# Side-chain preferences of a minibinder against a DUF2461 protein

A phenylalanine projects from a helix in the middle of the binding site on the target, a DUF2461 family protein from Lachnospiraceae. Around it lie a hydrophobic helical face, a pair of asparagines and the edge of a β-strand. All structures and binding changes described here are computed predictions, not laboratory measurements.

Target sequence: GLFADMFKDATTMVRDYIAKSGEEWEKIIHEPDFEKHFTVQGTALKKVPAGYEKEHPQADHLKFKSWYLEYPLRDEDVIDAGVFLAKAVELFRIMKPFNDYLNKALVDFKMPAR

Starting binder, 67 residues: MEEERELLEEYRREEIERSLKFLREKGIDEETIRRLLRLAREVSAPLSVIVIEREGGEARIRNENLI

In silico complex, binder last:
Amino acid sequence: GLFADMFKDATTMVRDYIAKSGEEWEKIIHEPDFEKHFTVQGTALKKVPAGYEKEHPQADHLKFKSWYLEYPLRDEDVIDAGVFLAKAVELFRIMKPFNDYLNKALVDFKMPAR
Amino acid sequence: MEEERELLEEYRREEIERSLKFLREKGIDEETIRRLLRLAREVSAPLSVIVIEREGGEARIRNENLI
């Protein structure tokens, strides 16, 4: 995100959590409804950062500096307010476990001292 | 500590304004907008933001971590 360069410790905390809680990560991102709608995206490093195995099961996502989701909306998704609301709520429900995981990864994150 | 929190809140507010712009341009009523954005915050806070926007002619919903 916008603050990734200011808060490099947060990025490291997310990577550490993915590396040690990888089974939960895989369960979330490969849940059928999640996988149908999203592929986890992010700005990526060329190599897995120092401190992780090159062959780590989550190596692809350990290269990321951000972990974001996006869903392209079709015209049919947005033409009617009721249809759009239902679609958006469905997507938010599917996103929630992903956001809960990231919040757990950062539960102890402290803003840097000045 | 409060200065960094204010930066994150300002960034979140800016992303929410992008969502408001999109939703208003589609003609969605203000009550529906408020309900949707409240749900988006409940799902994404405190460390992520959900944005509804038009990029390059395509509408999309994205979830982005703030830090």
């Amino acid at each position: 995100g916008l603050f990734a360069d200011m808060f490099k410790d947060a990025t490291t905390m997310v990577r550490d959590y993915i590396a040690k809680s990888g089974e939960e990560w895989e369960k979330i991102i490969h849940e059928p409804d999640f996988e149908k709608h999203f592929t986890v995206q992010g700005t990526a490093l060329k190599k897995v950062p120092a401190g992780y195995e090159k062959e780590h099961p989550q190596a692809d996502h350990l290269k990321f500096k951000s972990w974001y989701l996006e869903y392209p909306l079709r015209d049919e998704d947005v033409i009617d307010a009721g249809v759009f609301l239902a679609k958006a709520v469905e997507l938010f429900r599917i996103m929630k476990p992903f956001n809960d995981y990231l919040n757990k990864a950062l539960v102890d994150f402290k803003m840097p001292a000045r | 500590m409060e200065e960094e929190r204010e930066l994150l809140e300002e960034y979140r507010r800016e992303e929410i304004e992008r969502s408001l712009k999109f939703l208003r341009e589609k003609g969605i009523d203000e009550e529906t907008i408020r309900r949707l954005l409240r749900l988006a915050r409940e799902v994404s806070a405190p460390l992520s933001v959900i944005v509804i926007e038009r990029e390059g002619g395509e509408a999309r919903i994205r979830n982005e971590n703030l830090i």

In the starting complex that phenylalanine, target F92, is covered by binder L36, L39, A40, V43 and I50. The binder's second strand pairs with the target strand, and its terminal I67 rests among target F7, A10, L106 and F109. Mutations always refer to the binder, and each variant is compared with its parent, the best design up to that point.

## The central helical face and strand edge

Variant 1 combines E4→M, A40→G, S44→T and R60→Q, and comes out behind in the prediction. Glutamine cannot keep the salt bridge to target E70, and glycine, lacking alanine's methyl group, hardly reaches target F92. The hydrogen bond from binder S48 to target N99 also disappears. Any of these losses could contribute.

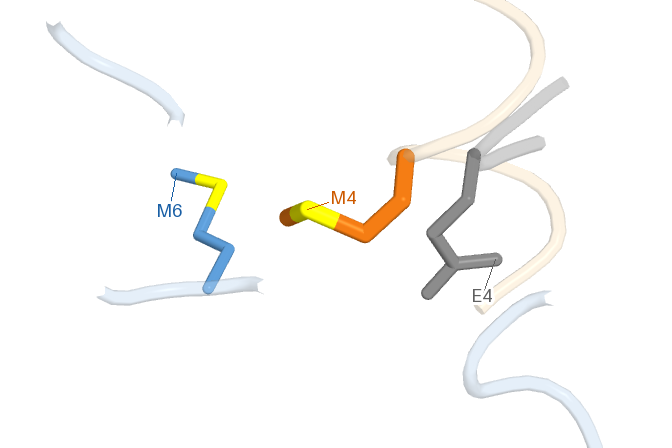
E4→M near target M6, with the parent overlaid on the variant's pose, the old side chain gray, the new one orange and the target residue blue. These views use one predicted model apiece and draw its polar contacts as dashes; only those that persist from model to model count as bonds in the text.

Variant 2, with V43→S and N65→T, is a much poorer predicted binder. In the parent, V43 lies against target F92, M95 and K96, while N65 hydrogen-bonds to the backbone of target W67. The variant has no reliable modelled pose, so it is only an inference that serine is too polar for that patch or threonine too short for that bond.

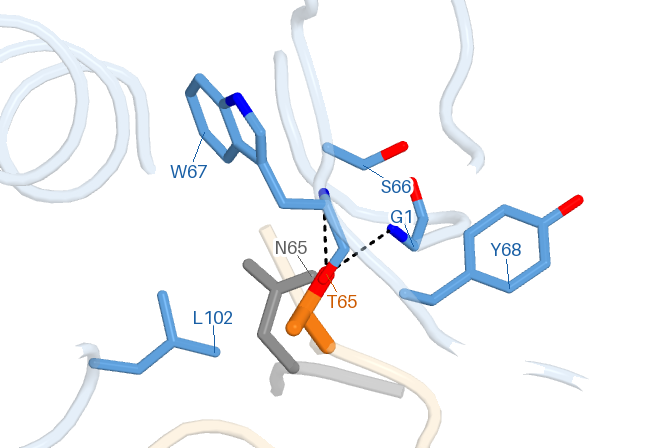
N65→T beside target S66, W67 and Y68.

In variant 3, V43→K, L47→A, A59→I and I67→A are together expected to hurt severely. This complex is also too uncertain to read. The alanines plausibly strip away hydrophobic cover from target L106, and lysine would bring a positive charge close to target K96.

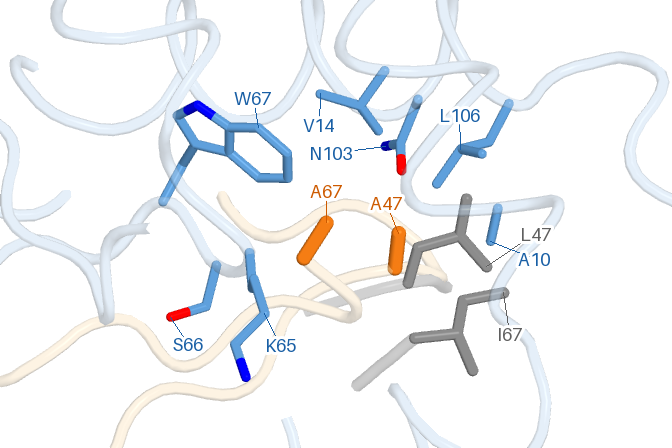
I67→A and L47→A near target A10, V14, N103 and L106, with the variant overlaid on the parent's pose.

## The terminal pocket and hydrophobic core

Variant 4 pairs E4→P with I67→F and comes out ahead in the prediction. The new phenylalanine keeps target F7, A10 and L106, gives up F109 and reaches V14 and W67, suggesting that a ring fills more of this hydrophobic pocket. Position 4 meanwhile moves from target F7 to M6 and M111, so the gain cannot be assigned to either mutation alone. Both are carried forward in the new parent.

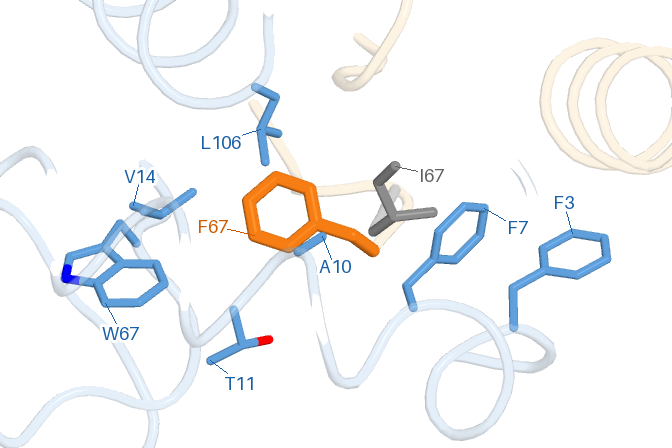
I67→F among target F7, A10, V14, W67 and L106.

Variant 5 introduces I28→V and F67→V, a combination predicted to be deleterious. Binder residue 28 loses its hold on target F84 and L85, and residue 67 trades target V14 and W67 for F109. Valine appears too short at one or both sites, and a new salt bridge from binder E3 to target R114 does not compensate.

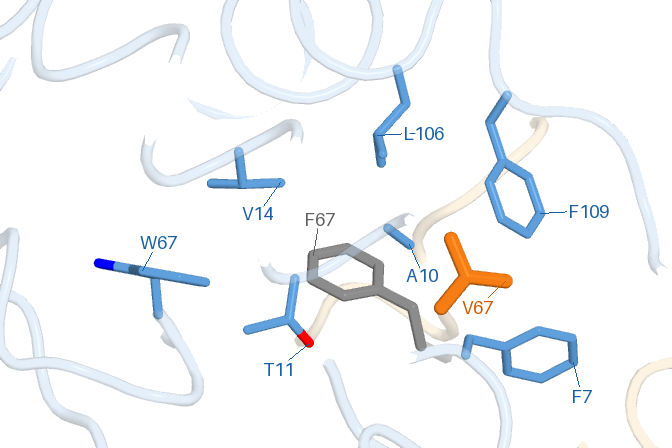
F67→V with target F7, A10, V14, W67 and F109.

With P4→N, V43→T, I50→V and F67→M, variant 6 falls far behind in the prediction. Binder residues 43 and 50 both lose target M95, and the methionine at 67 lacks the ring's contacts with target F7 and L106. Thinner packing in both the core and the pocket is a likely cause.

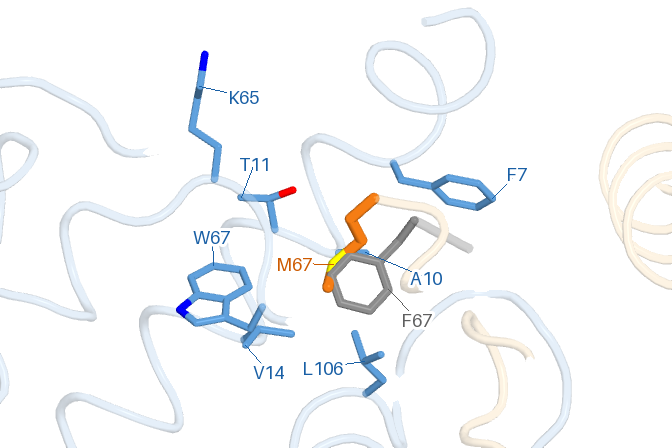
F67→M surrounded by target F7, A10, V14, W67 and L106.

Variant 7 carries A45→F and I50→V and is predicted to be strongly deleterious. Valine again touches target F92 but not M95. The added phenylalanine leans on target N99 and L102, but the backbone hydrogen bond from position 45 to target N103 is gone. Bulk in this loop may come at the expense of its backbone geometry.

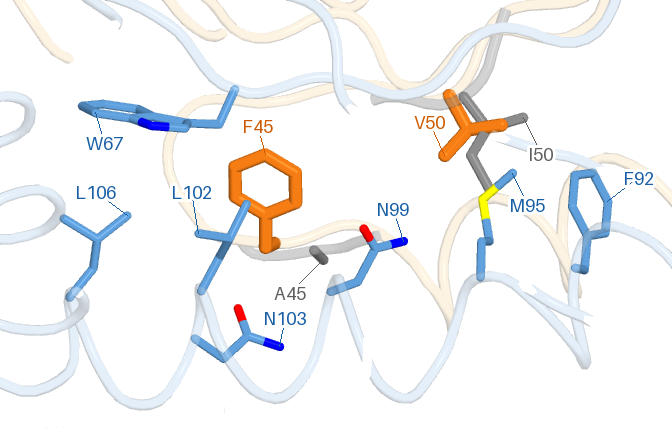
A45→F and I50→V alongside target F92, M95, N99, L102 and N103.

R5→L, L7→F, L36→Q and N63→L make variant 8 a far poorer predicted binder. No dependable pose emerges, leaving only the parent's contacts as a guide. Glutamine puts a polar group where leucine meets target L85 and F92, and leucine at 63 has no amide with which to hydrogen-bond to target N99.

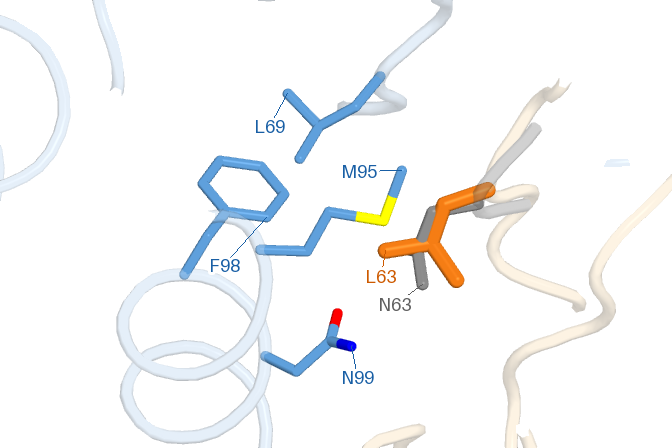
N63→L next to target L69, M95, F98 and N99.

Variant 9, with M1→V and I50→L, comes out far behind in the prediction. Leucine matches isoleucine in size but branches differently, and it retains target F92 while losing M95. Binder V43 loses target M95 too, and binder A45 no longer bonds to target N103. Shape at position 50 therefore seems to matter, although residue 1 also loses its contact with target R114.

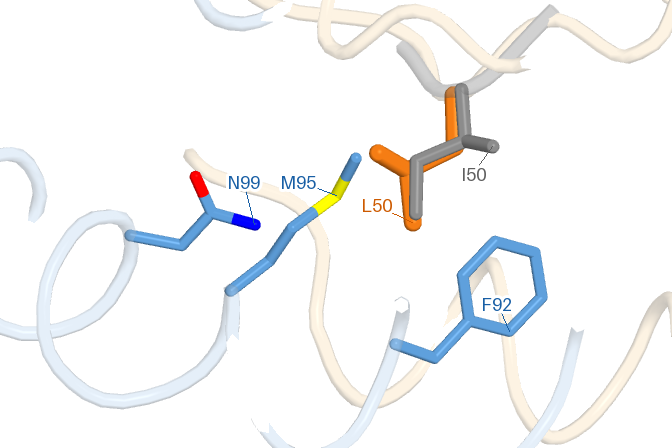
I50→L facing target F92, M95 and N99.

In variant 10, L7→A and F67→I are together predicted to be neutral, and the parent is retained. Residue 7 shifts from target F3 to M6. Isoleucine gives up target V14 and W67 but regains F109, and binder residues 67 and 65 form backbone hydrogen bonds with target G1 and L2. This rearrangement may offset the missing ring, which is evidently dispensable in this setting.

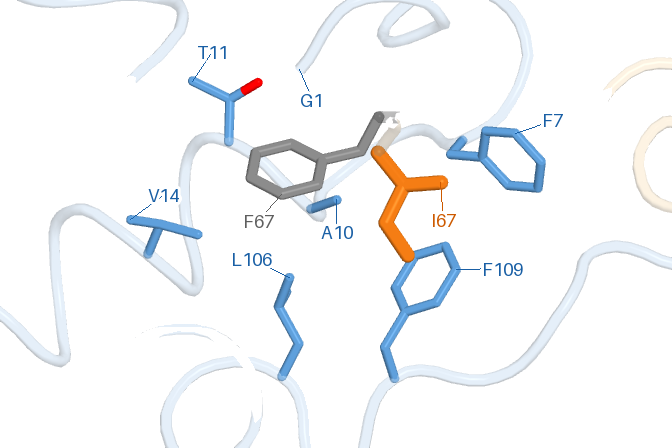
F67→I near target G1, F7, A10, L106 and F109.

## The asparagine pair and the flanks

Variant 11 combines I28→Y, V43→A, L47→F and N63→Q, and is a better predicted binder. Tyrosine lies against target A81 and F84 and hydrogen-bonds to the backbone of target V78. Binder F47 spreads over target N103, L106 and F109 and adds a backbone hydrogen bond to N103.

Binder Q63, a methylene longer than asparagine, preserves the strand pairing and the bond to target N99. It exchanges target M95 for F98 and bonds additionally to the backbone of target L69. Binder A43 loses target M95 and K96 but keeps F92 and its backbone bond to N99. The added aromatic surface and hydrogen bonds probably account for the gain, though no mutation is isolated. All four pass into the new parent.

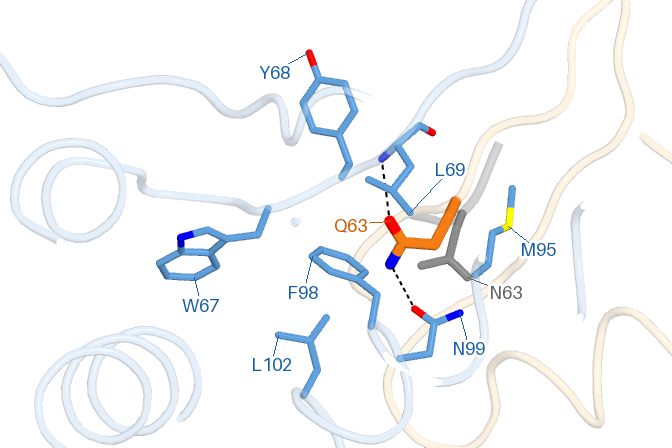
N63→Q among target L69, M95, F98 and N99.

Variant 12 applies Y28→H, A43→L, S44→D and F47→L, which are expected to hurt badly. Histidine reproduces tyrosine's contacts, and leucine at 43 adds target K96. The clearer damage is at target N103, which loses its hydrogen bonds to binder residues 45 and 47 and its packing with binder P46. Either the aspartate or the removal of the ring at 47 could unsettle this loop.

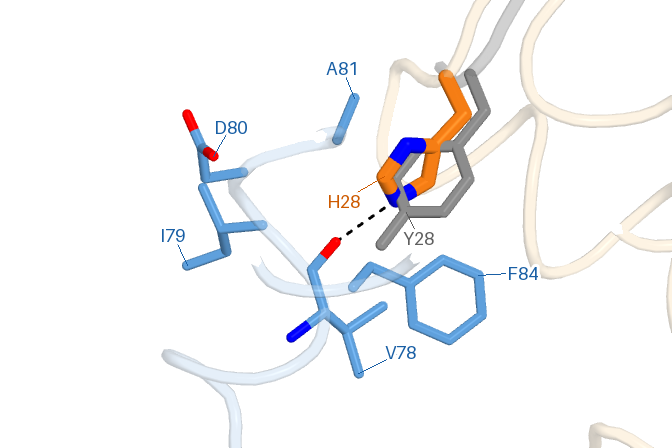
Y28→H beside target V78, A81 and F84.

E15→I, Y28→R, L36→H and F67→P leave variant 13 far behind in the prediction. Its placement on the target is uncertain. Arginine and histidine would bring polar groups to the hydrophobic patch at target F84, and proline is unlikely to fill the terminal pocket.

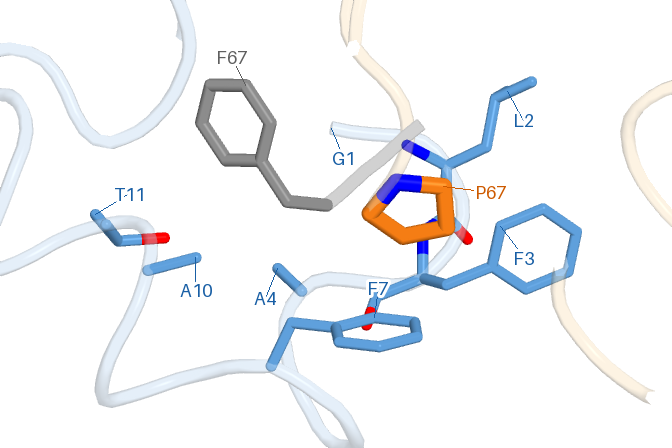
F67→P near target F3, F7, A10 and T11, with the variant overlaid on the parent's pose.

Variant 14, carrying L7→Q and E14→R, is a poorer predicted binder. Glutamine forfeits leucine's hydrophobic contact with target M111, a possible cause. Position 14 has no stable target contact with either side chain, so the contacts say nothing about the charge reversal.

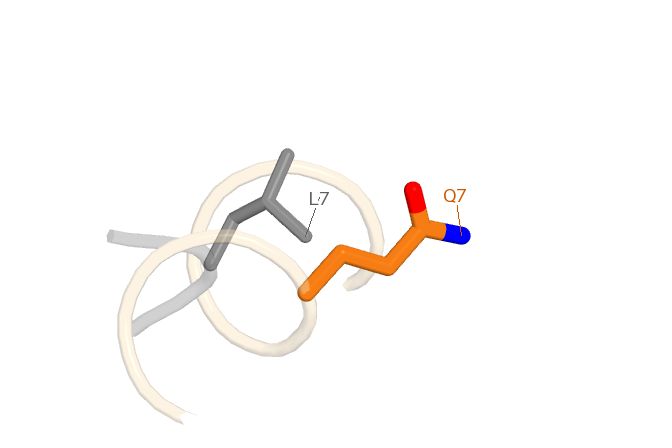
L7→Q with the parent overlaid on the variant's pose and no target residue close enough to draw.

In variant 15, the set Y28→I, R35→E, A43→D and Q63→N is predicted to be highly deleterious. The reversions at 28 and 63 remove the added hydrogen bonds to the backbone of target V78 and L69. Glutamate loses arginine's packing on target L85, and aspartate no longer touches target F92, a poor partner for a carboxylate. The bond from binder A45 to target N103 is lost as well.

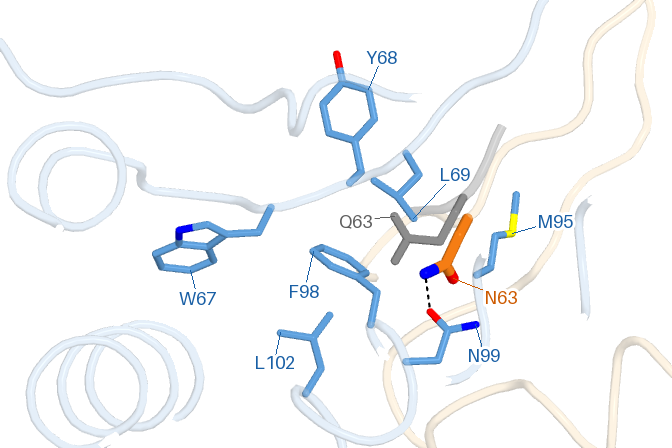
Q63→N with target L69, M95, F98 and N99.

Variant 16 makes K26→H and L36→V and comes out about level in the prediction, so the parent stays. Histidine still rests on target V78, while valine keeps target F84 and exchanges L85 for F92. Position 36 seems to accept a smaller side chain if it remains hydrophobic.

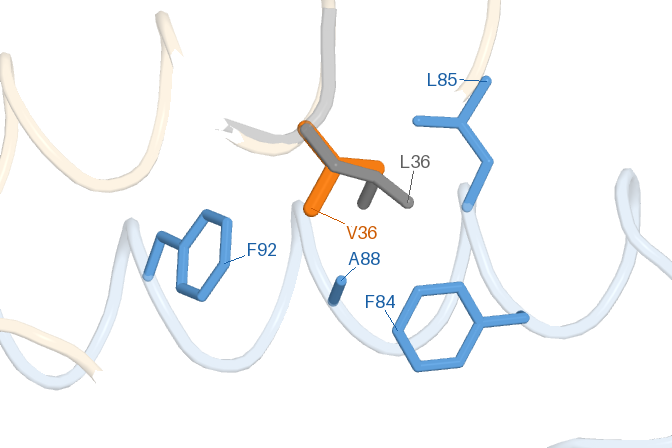
L36→V facing target F84, L85, A88 and F92.

R41→K and A45→S, the mutations of variant 17, are expected to hurt. Residue 41 makes no lasting target contact before or after. Serine touches target N103 but lacks alanine's backbone hydrogen bond to it, and more distant contacts with target V78, L85 and M111 drop away. A small shift of the loop may be responsible.

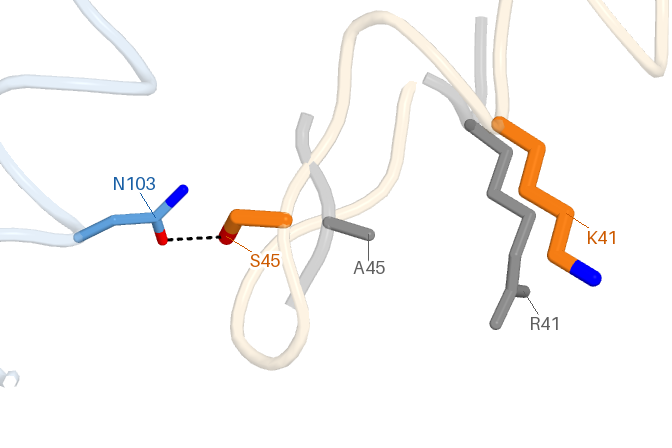
A45→S and R41→K shown with target N103.

Variant 18 combines S44→D, E58→D, I61→Y and F67→I, and is a much poorer predicted binder. It yields no trustworthy pose. The parent's I61 fits between target L73, F84 and F92, where tyrosine may be too large and could disrupt the strand pairing. S44→D also occurs in variant 12 and remains another candidate.

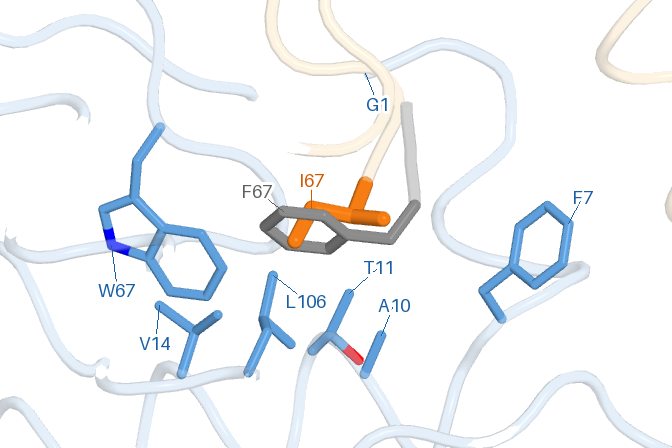
F67→I among target F7, A10, V14, W67 and L106.

## The interface as a whole

The best predicted binder is variant 11, which differs from the start by E4→P, I28→Y, V43→A, L47→F, N63→Q and I67→F.

Final sequence: MEEPRELLEEYRREEIERSLKFLREKGYDEETIRRLLRLAREASAPFSVIVIEREGGEARIRQENLF

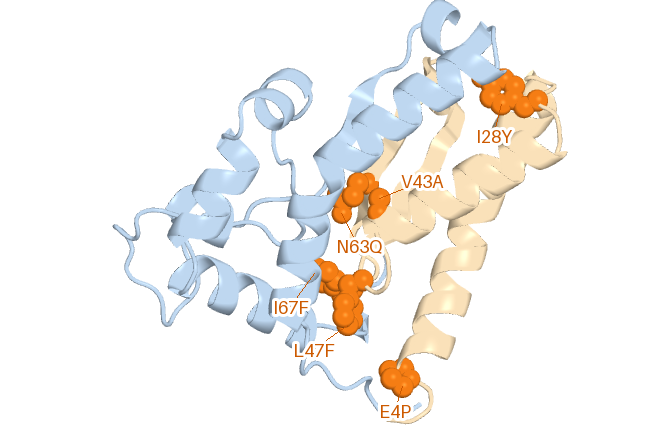
The final complex, with the target pale blue, the binder pale orange and the side chains that differ from the start as orange spheres.

Because every variant carries several mutations, preferences at single positions remain inferences. At the centre, the predictions favor closely fitted aliphatic side chains over target F84, F92 and M95: isoleucine at binder positions 50 and 61, leucine or valine at 36, and alanine or valine at 43. On the flanks they favor aromatics, with tyrosine at 28 and phenylalanine at 47 and 67, although isoleucine can serve at 67.

The favored polar framework consists of backbone pairing through binder residues 59, 61 and 63, a salt bridge from binder R60 to target E70, and an amide at 63, preferably glutamine, facing target N99. It also includes a loop at binder 45–47 whose backbone bonds to target N103. The predictions argue against polar or charged residues at 36 and 43, against even conservative replacement of binder I50, and against changes that break the hydrogen bond between binder residue 45 and target N103.